Nanobody variants against the cation transport regulator ChaB

This site on ChaB, a cation transport regulator from Alphaproteobacteria, poses a problem of mixed chemistry. Its mostly helical surface sets leucine, proline and aromatic side chains among arginines, lysines and glutamates. A binder has to cover the nonpolar patches while leaving the charged groups either a polar partner or access to water.

The target sequence, which may be one domain of the protein, is: MTFRRNTELPESVKRCLPSPAQDIYRSAFNHTWQACRSPEARQALQRERLAHKVAWAAVRRRYEPDDGGWRPKH

The starting binder, a nanobody of 118 residues, is: EVQLVESGGGVVQPGGSLRLSCAASGFTFSDYAYAWYRQAAGIERELIASILMSGKAYYVDSVKGRFTISRDNSENTMYLQMNSLRAEDTGLYYCARLHLYSDRDFYWGQGTLVTVSS

Modelled complex:
Amino acid sequence: MTFRRNTELPESVKRCLPSPAQDIYRSAFNHTWQACRSPEARQALQRERLAHKVAWAAVRRRYEPDDGGWRPKH
Amino acid sequence: EVQLVESGGGVVQPGGSLRLSCAASGFTFSDYAYAWYRQAAGIERELIASILMSGKAYYVDSVKGRFTISRDNSENTMYLQMNSLRAEDTGLYYCARLHLYSDRDFYWGQGTLVTVSS
């Protein structure tokens, strides 16, 4: 499972993040997803959760919450 | 408020079939992965099937080939088709939604009871 375009991202991500932050989210998600192998139902859920957690961490390295959205850090 | 409501449980004979539903409200259904868990008396809840945002499904070995998980994003509903039911499938069946942003495991429904007995 990977996101080939930002339009495929979760609606909550698309509404909250500007386009450059969505690029960071998608890249980090896809990299994390592809680096993990998961043949079983439990491991597949844990793999997706981890990929989302890593994607948000990657965004937070460069962006911070602001009133109504997210903005680049200084 | 996040709500998950299971339905479709009942009493069936071995070899029978049931279809469980999980109706969701209070959030964007298509944003999440979902799972079915079951709990037999005196045993911890066990994962039996999961379905990712993409629609890709995964199963534990004990139900593979007999159960089918599916999702309908337009109806905000997840399903579990259970075929070739066995006595060991008896239990309380819970649907669950994955948390995207927190360390919590899942949001849970109230459960629906499945009894397989002759």
């Amino acid at each position: 499972m990977t996101f080939r375009r930002n339009t495929e991202l979760p609606e909550s991500v698309k509404r909250c993040l500007p386009s450059p932050a969505q690029d960071i989210y998608r890249s980090a998600f896809n990299h994390t997803w592809q680096a993990c192998r998961s043949p079983e139902a439990r491991q597949a859920l844990q793999r997706e959760r981890l990929a989302h957690k890593v994607a948000w961490a990657a965004v937070r390295r460069r962006y911070e919450p602001d009133d109504g959205g997210w903005r680049p850090k200084h | 408020e996040v709500q998950l409501v299971e339905s479709g449980g009942g009493v069936v004979q071995p070899g029978g079939s049931l279809r469980l539903s999980c109706a969701a409200s209070g959030f964007t259904f298509s944003d999440y992965a979902y799972a079915w868990y079951r709990q037999a008396a005196g045993i911890e809840r066990e994962l039996i099937a999961s379905i990712l945002m993409s629609g890709k499904a995964y199963y534990v070995d004990s139900v593979k080939g007999r159960f089918t998980i599916s999702r309908d994003n337009s109806e905000n509903t997840m399903y579990l088709q259970m075929n070739s039911l066995r006595a060991e499938d008896t239990g309380l069946y819970y649907c669950a939604r994955l948390h995207l942003y927190s360390d919590r495991d899942f949001y849970w429904g109230q459960g629906t009871l499945v009894t397989v007995s002759s």

All structures here are computed, and each outcome reflects how a prediction rates the interface, not a measurement. Numbering runs sequentially along each chain and follows no antibody scheme. Mutations are always in the binder, and each design is compared with the template, the best design up to that point.

Design 1 puts arginine in place of Ala35 in CDR1 and glutamate in place of Asp105 in CDR3. It comes out far behind in the prediction. In the template, Ala35 only grazes target Leu45, while Asp105 forms a salt bridge with target Arg49. The variant has no reliable placement. A long, charged arginine may fit badly beside the leucine, but the two mutations are not separated here.

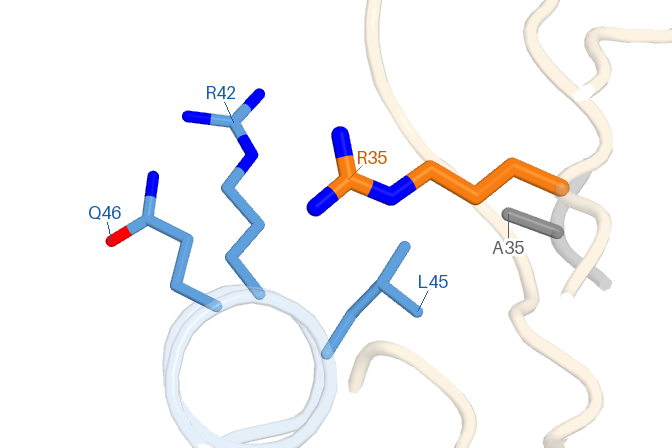
Arginine in place of Ala35 near target Arg42, Leu45 and Gln46, with the old side chain gray, the new one orange and the target's residues blue. Only one of the repeated predictions is pictured each time, with dashes for its possible hydrogen bonds; only those that persist from model to model count as bonds in the text.

Design 2, with glutamine in place of both Asp31 in CDR1 and His99 in CDR3, is a much poorer predicted binder. Asp31 lies against target Pro10 and Glu11 and hydrogen bonds to the target backbone at Glu11 and Ser12, whereas His99 scarcely reaches target Arg49. The new contacts are uncertain, though a longer, neutral glutamine could plausibly miss those backbone bonds.

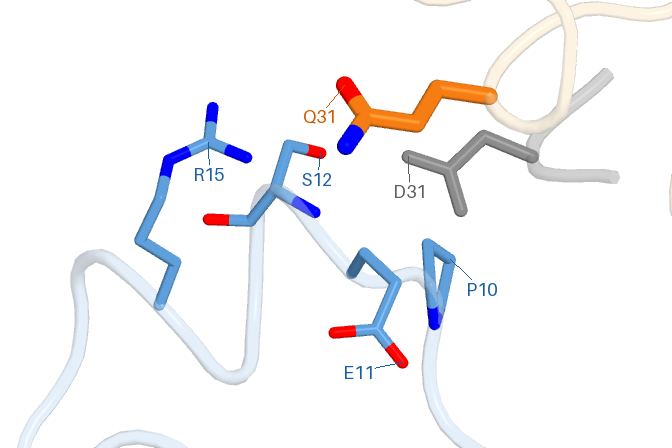
Glutamine in place of Asp31, with target Pro10, Glu11, Ser12 and Arg15.

Design 3 has glutamine in place of both Leu100 and Ser102 in CDR3, and comes out behind in the prediction. Leu100 rests on target His52, and Ser102 brushes target Lys53. Neither glutamine can be located with confidence. Losing a nonpolar partner for the histidine ring is one possible cost.

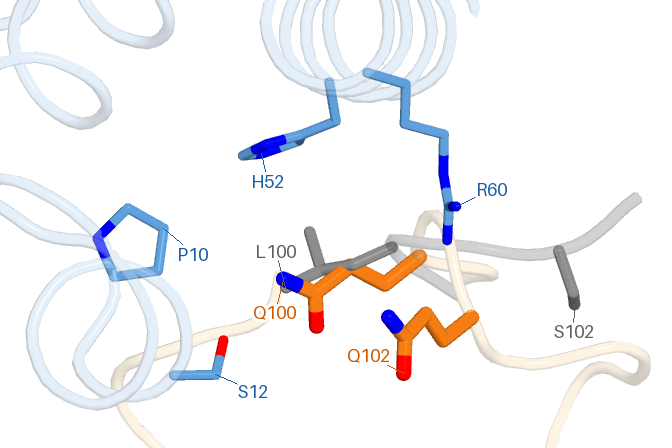
Glutamines in place of Leu100 and Ser102, with target Pro10, Ser12, His52 and Arg60.

With methionine in place of Ser50 in CDR2 and tryptophan in place of Phe106 in CDR3, design 4 falls far behind in the prediction. Both original residues touch target Leu45, and the serine also hydrogen bonds to the backbone of target Ala41. Two larger side chains may crowd the leucine, although there is no dependable structure to confirm it.

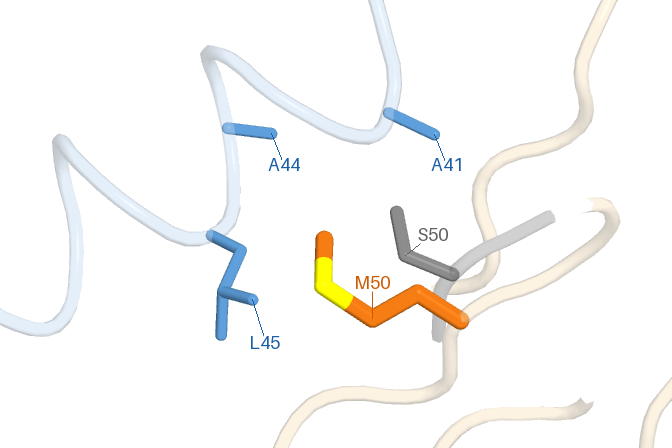
Methionine in place of Ser50, with target Ala41, Ala44 and Leu45.

Design 5 puts asparagine in place of Ser54 in CDR2 and glutamate in place of Asp105. It is a better predicted binder and becomes the template. Asn54 meets target Met1 as the serine did, while Glu105 trades the salt bridge for slight contact with target Gln46 and Arg49. Elsewhere, binder Leu52 gains contact with target Leu45, binder Ser102 gains a backbone hydrogen bond to target Arg49, and binder Tyr58 loses contact with target Glu40. The benefit may lie in this wider adjustment, and neither mutation can be credited alone.

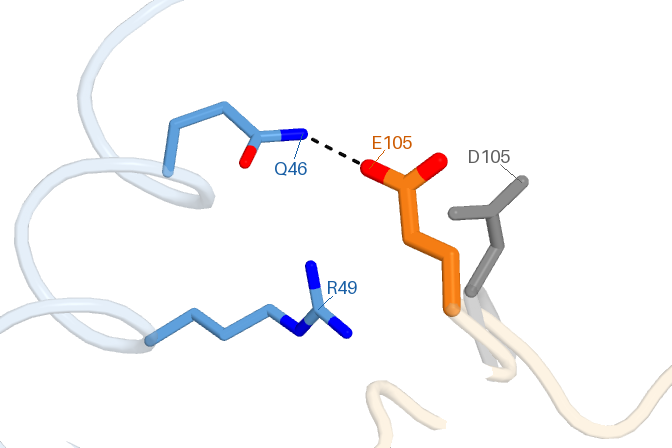
Glutamate in place of Asp105, with target Gln46 and Arg49.

Design 6 carries isoleucine in place of both Met53 in CDR2 and Leu100. The prediction puts it far behind. Met53 reaches target Met1, Phe3 and Pro10 and makes a backbone hydrogen bond to target Glu48, while Leu100 covers target His52. No clear binding arrangement emerges. Isoleucine branches close to the backbone and may be unable to follow the flexible methionine's path.

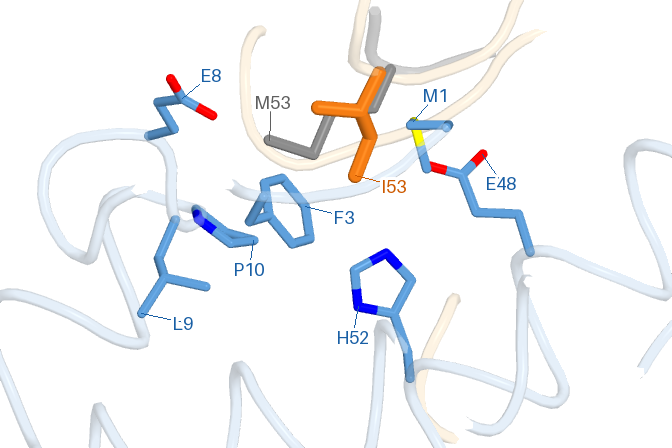
Isoleucine in place of Met53, with target residues including Met1, Phe3, Pro10 and Glu48.

Tyrosine in place of Asp31 and valine in place of Tyr101 in CDR3 make design 7 a much poorer predicted binder. In this template, Asp31 hydrogen bonds to target Ser12 as well as to the nearby target backbone, and Tyr101 leans on target Trp56. The variant's position is unresolved. A bulky ring could disrupt the hydrogen bonds, and valine could be too short to reach the tryptophan.

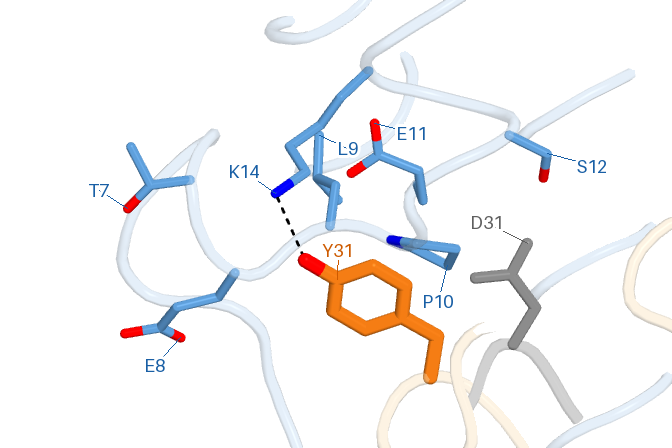
Tyrosine in place of Asp31, with target residues including Pro10, Glu11 and Ser12.

Design 8 combines valine in place of Met53 with serine in place of Leu98 in CDR3, and comes out far behind in the prediction. Met53 covers the target patch around Phe3, and Leu98 lies against target Leu45 and Arg49. The new contacts cannot be trusted, but both mutations remove nonpolar surface, so either could be responsible.

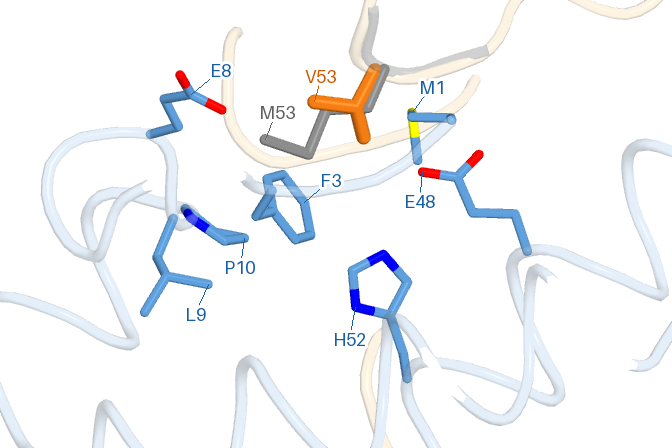
Valine in place of Met53, with target residues including Met1, Phe3 and Pro10.

Design 9 has a single mutation, arginine in place of Glu105, and is a much poorer predicted binder. The glutamate lightly touches target Gln46 and Arg49, whereas the arginine finds no lasting partner. Binder Met53 loses its backbone hydrogen bond to target Glu48, and binder Leu98 loses contact with target Arg49, although binder Leu52 and Tyr58 pick up target Met1 and Glu40, respectively. A reasonable inference is that the new positive charge repels target Arg49 and unsettles the wider interface.

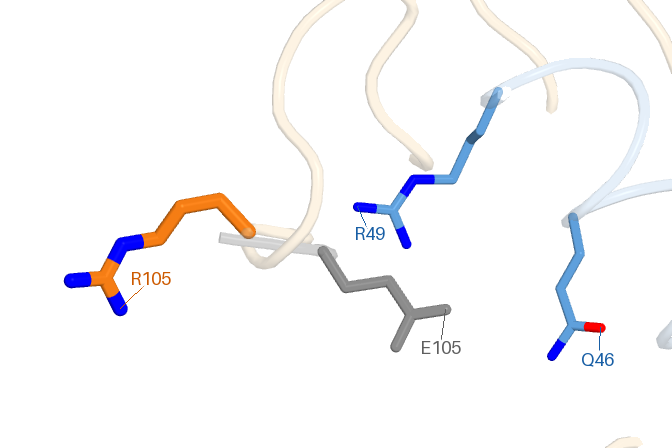
Arginine in place of Glu105, with target Gln46 and Arg49.

In design 10, leucine stands in place of Ser50 and aspartate in place of His99. It lands far behind in the prediction. In the template, Ser50 sits against target Leu45, and His99 makes a backbone hydrogen bond to target Arg49. The variant cannot be placed reliably. As with methionine earlier, position 50 may lack room, though the added charge could also disturb CDR3.

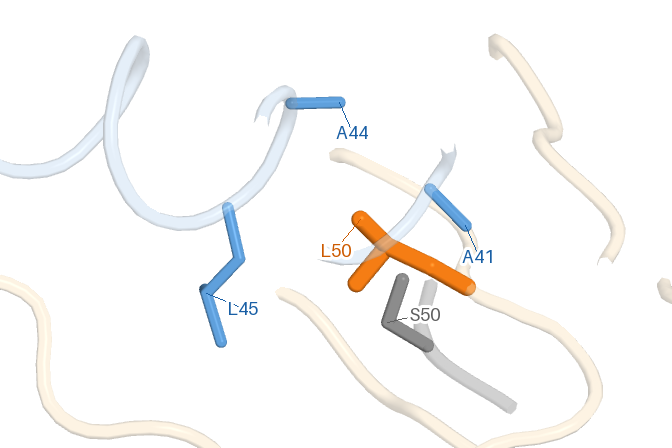
Leucine in place of Ser50, with target Ala41, Ala44 and Leu45.

Design 11, with serine in place of Asp31 and asparagine in place of Leu52 in CDR2, is a far poorer predicted binder. Leu52 nestles among target Trp33, Ala44, Leu45 and Glu48, a largely nonpolar setting that probably suits an amide badly. Serine may also fail to reproduce the aspartate's hydrogen bonds around target Ser12. Without a trustworthy structure, both explanations remain open.

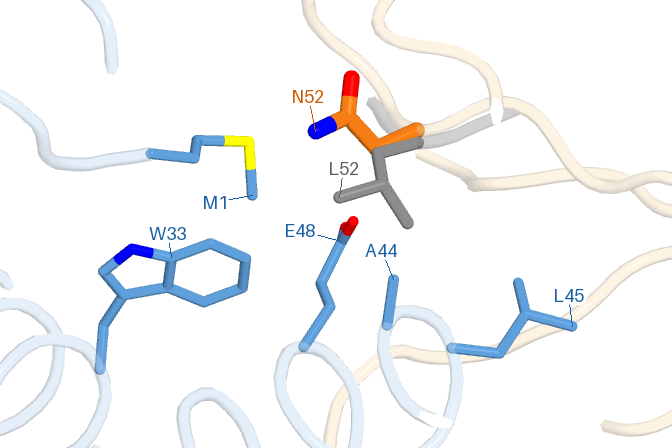
Asparagine in place of Leu52, laid onto the template's pose, with target Met1, Trp33, Ala44, Leu45 and Glu48.

Design 12 has only valine in place of Met53, and it comes out far behind in the prediction. This mutation is therefore enough for a large loss without the serine that accompanies it in design 8. Its contacts are again undetermined, but the short, branched valine probably cannot span target Met1, Phe3 and Pro10 as methionine does.

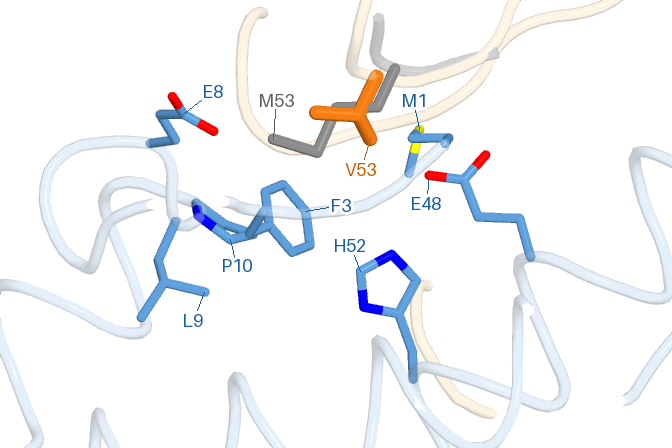
Valine in place of Met53, with target residues including Phe3, Pro10, Glu48 and His52.

With isoleucine in place of Leu100 and methionine in place of Tyr101, design 13 comes out ahead in the prediction, and both mutations enter the template. Ile100 keeps the contact with target His52, and Met101 the one with target Trp56. Nonpolar side chains suit these rings, but the unchanged partners do not explain the gain. Since Ile100 is acceptable here, Ile53 looks the likelier liability in design 6.

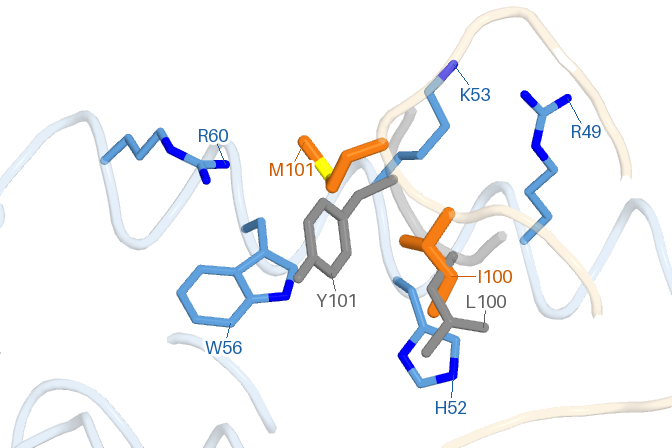
Isoleucine in place of Leu100 and methionine in place of Tyr101, with target Arg49, His52, Lys53, Trp56 and Arg60.

Phenylalanine in place of Asp31 makes design 14 a much poorer predicted binder. The modelled complex is too uncertain to show where the ring goes. Aspartate is well suited to accepting hydrogen bonds near the start of a helix, as at target Glu11 and Ser12, and phenylalanine's side chain has no equivalent group. A need for a short, charged acceptor would also fit the designs with glutamine, tyrosine and serine here.

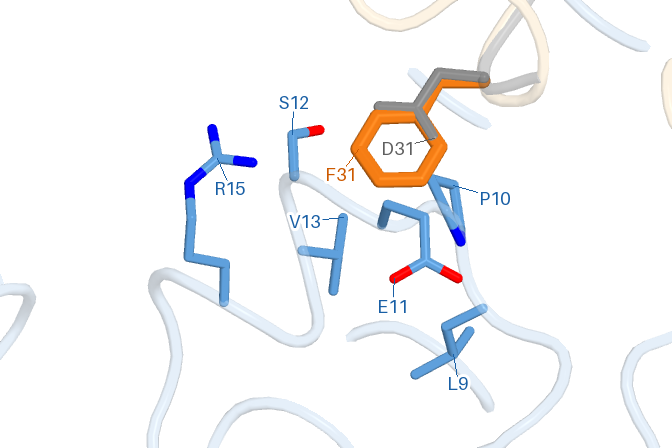
Phenylalanine in place of Asp31, laid onto the template's pose, with target residues including Pro10, Glu11 and Ser12.

Design 15 puts isoleucine in place of Thr28 in CDR1. It is a better predicted binder and takes over as the template. Threonine touches target Glu11, while isoleucine touches both that residue and target Ser12. The larger side chain keeps threonine's branching and probably helps by covering more of the helix end.

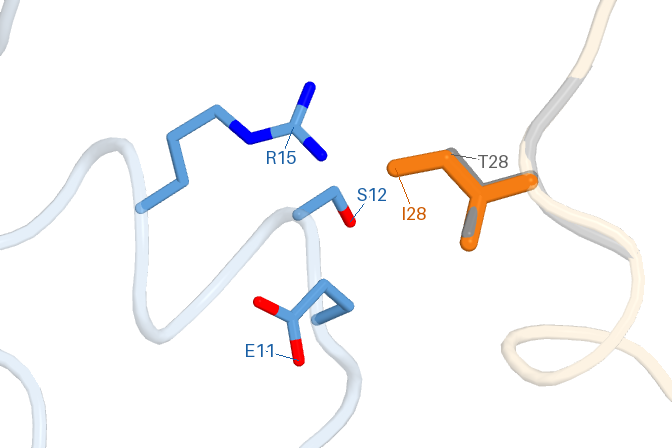
Isoleucine in place of Thr28, with target Glu11, Ser12 and Arg15.

Design 16 has isoleucine in place of Met53 and serine in place of Asn54, and falls far behind in the prediction. Ser54 still meets target Met1. Ile53 retains target Met1 and the backbone hydrogen bond to target Glu48, but lies against target Glu48 and His52 instead of Phe3 and Pro10. Leaving that nonpolar patch is the likelier cause, although a contribution from the serine cannot be excluded.

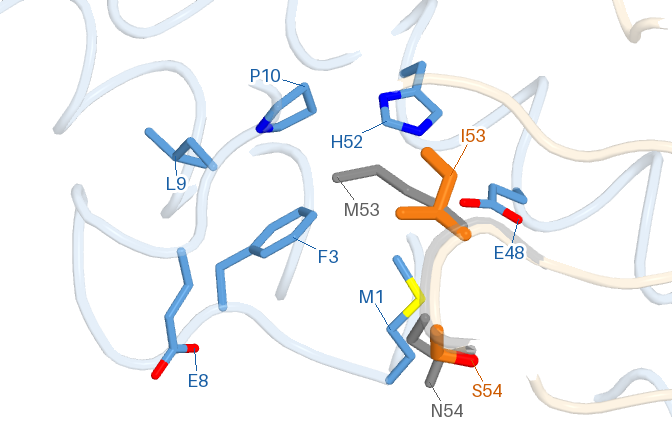
Isoleucine in place of Met53 and serine in place of Asn54, with target residues including Met1, Phe3, Pro10, Glu48 and His52.

Design 15 ranks highest overall. It differs from the start by Ile28, Asn54, Ile100, Met101 and Glu105, and is a far better predicted binder, with a confidently modelled interface.

Its sequence is: EVQLVESGGGVVQPGGSLRLSCAASGFIFSDYAYAWYRQAAGIERELIASILMNGKAYYVDSVKGRFTISRDNSENTMYLQMNSLRAEDTGLYYCARLHIMSDREFYWGQGTLVTVSS

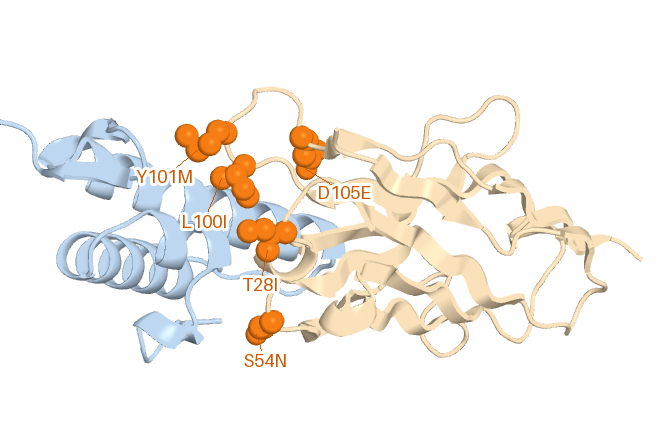
The whole final complex, with the target pale blue, the binder pale orange and the side chains that differ from the start as orange spheres.

Against this target, the predictions favor a precise polar contact in CDR1 supported by nonpolar packing across the loops. In CDR1, that means Asp31 to hydrogen bond at target Glu11 and Ser12, with isoleucine preferred over threonine at position 28. In CDR2, it means a long, flexible Met53 for target Met1, Phe3 and Pro10. On the weaker evidence of paired mutations, it also means a small Ser50 and nonpolar Leu52, Leu98 and Phe106 around target Leu45. In CDR3, Ile100 and Met101 are favored together against target His52 and Trp56, and Glu105, which enters alongside Asn54, is favored near target Gln46 and Arg49. The predictions argue against replacing Asp31, putting a short, branched side chain at binder position 53 or placing a positive charge at 105. More tentatively, they disfavor added bulk at binder positions 35 and 50 and polar side chains at 52, 98 and 100.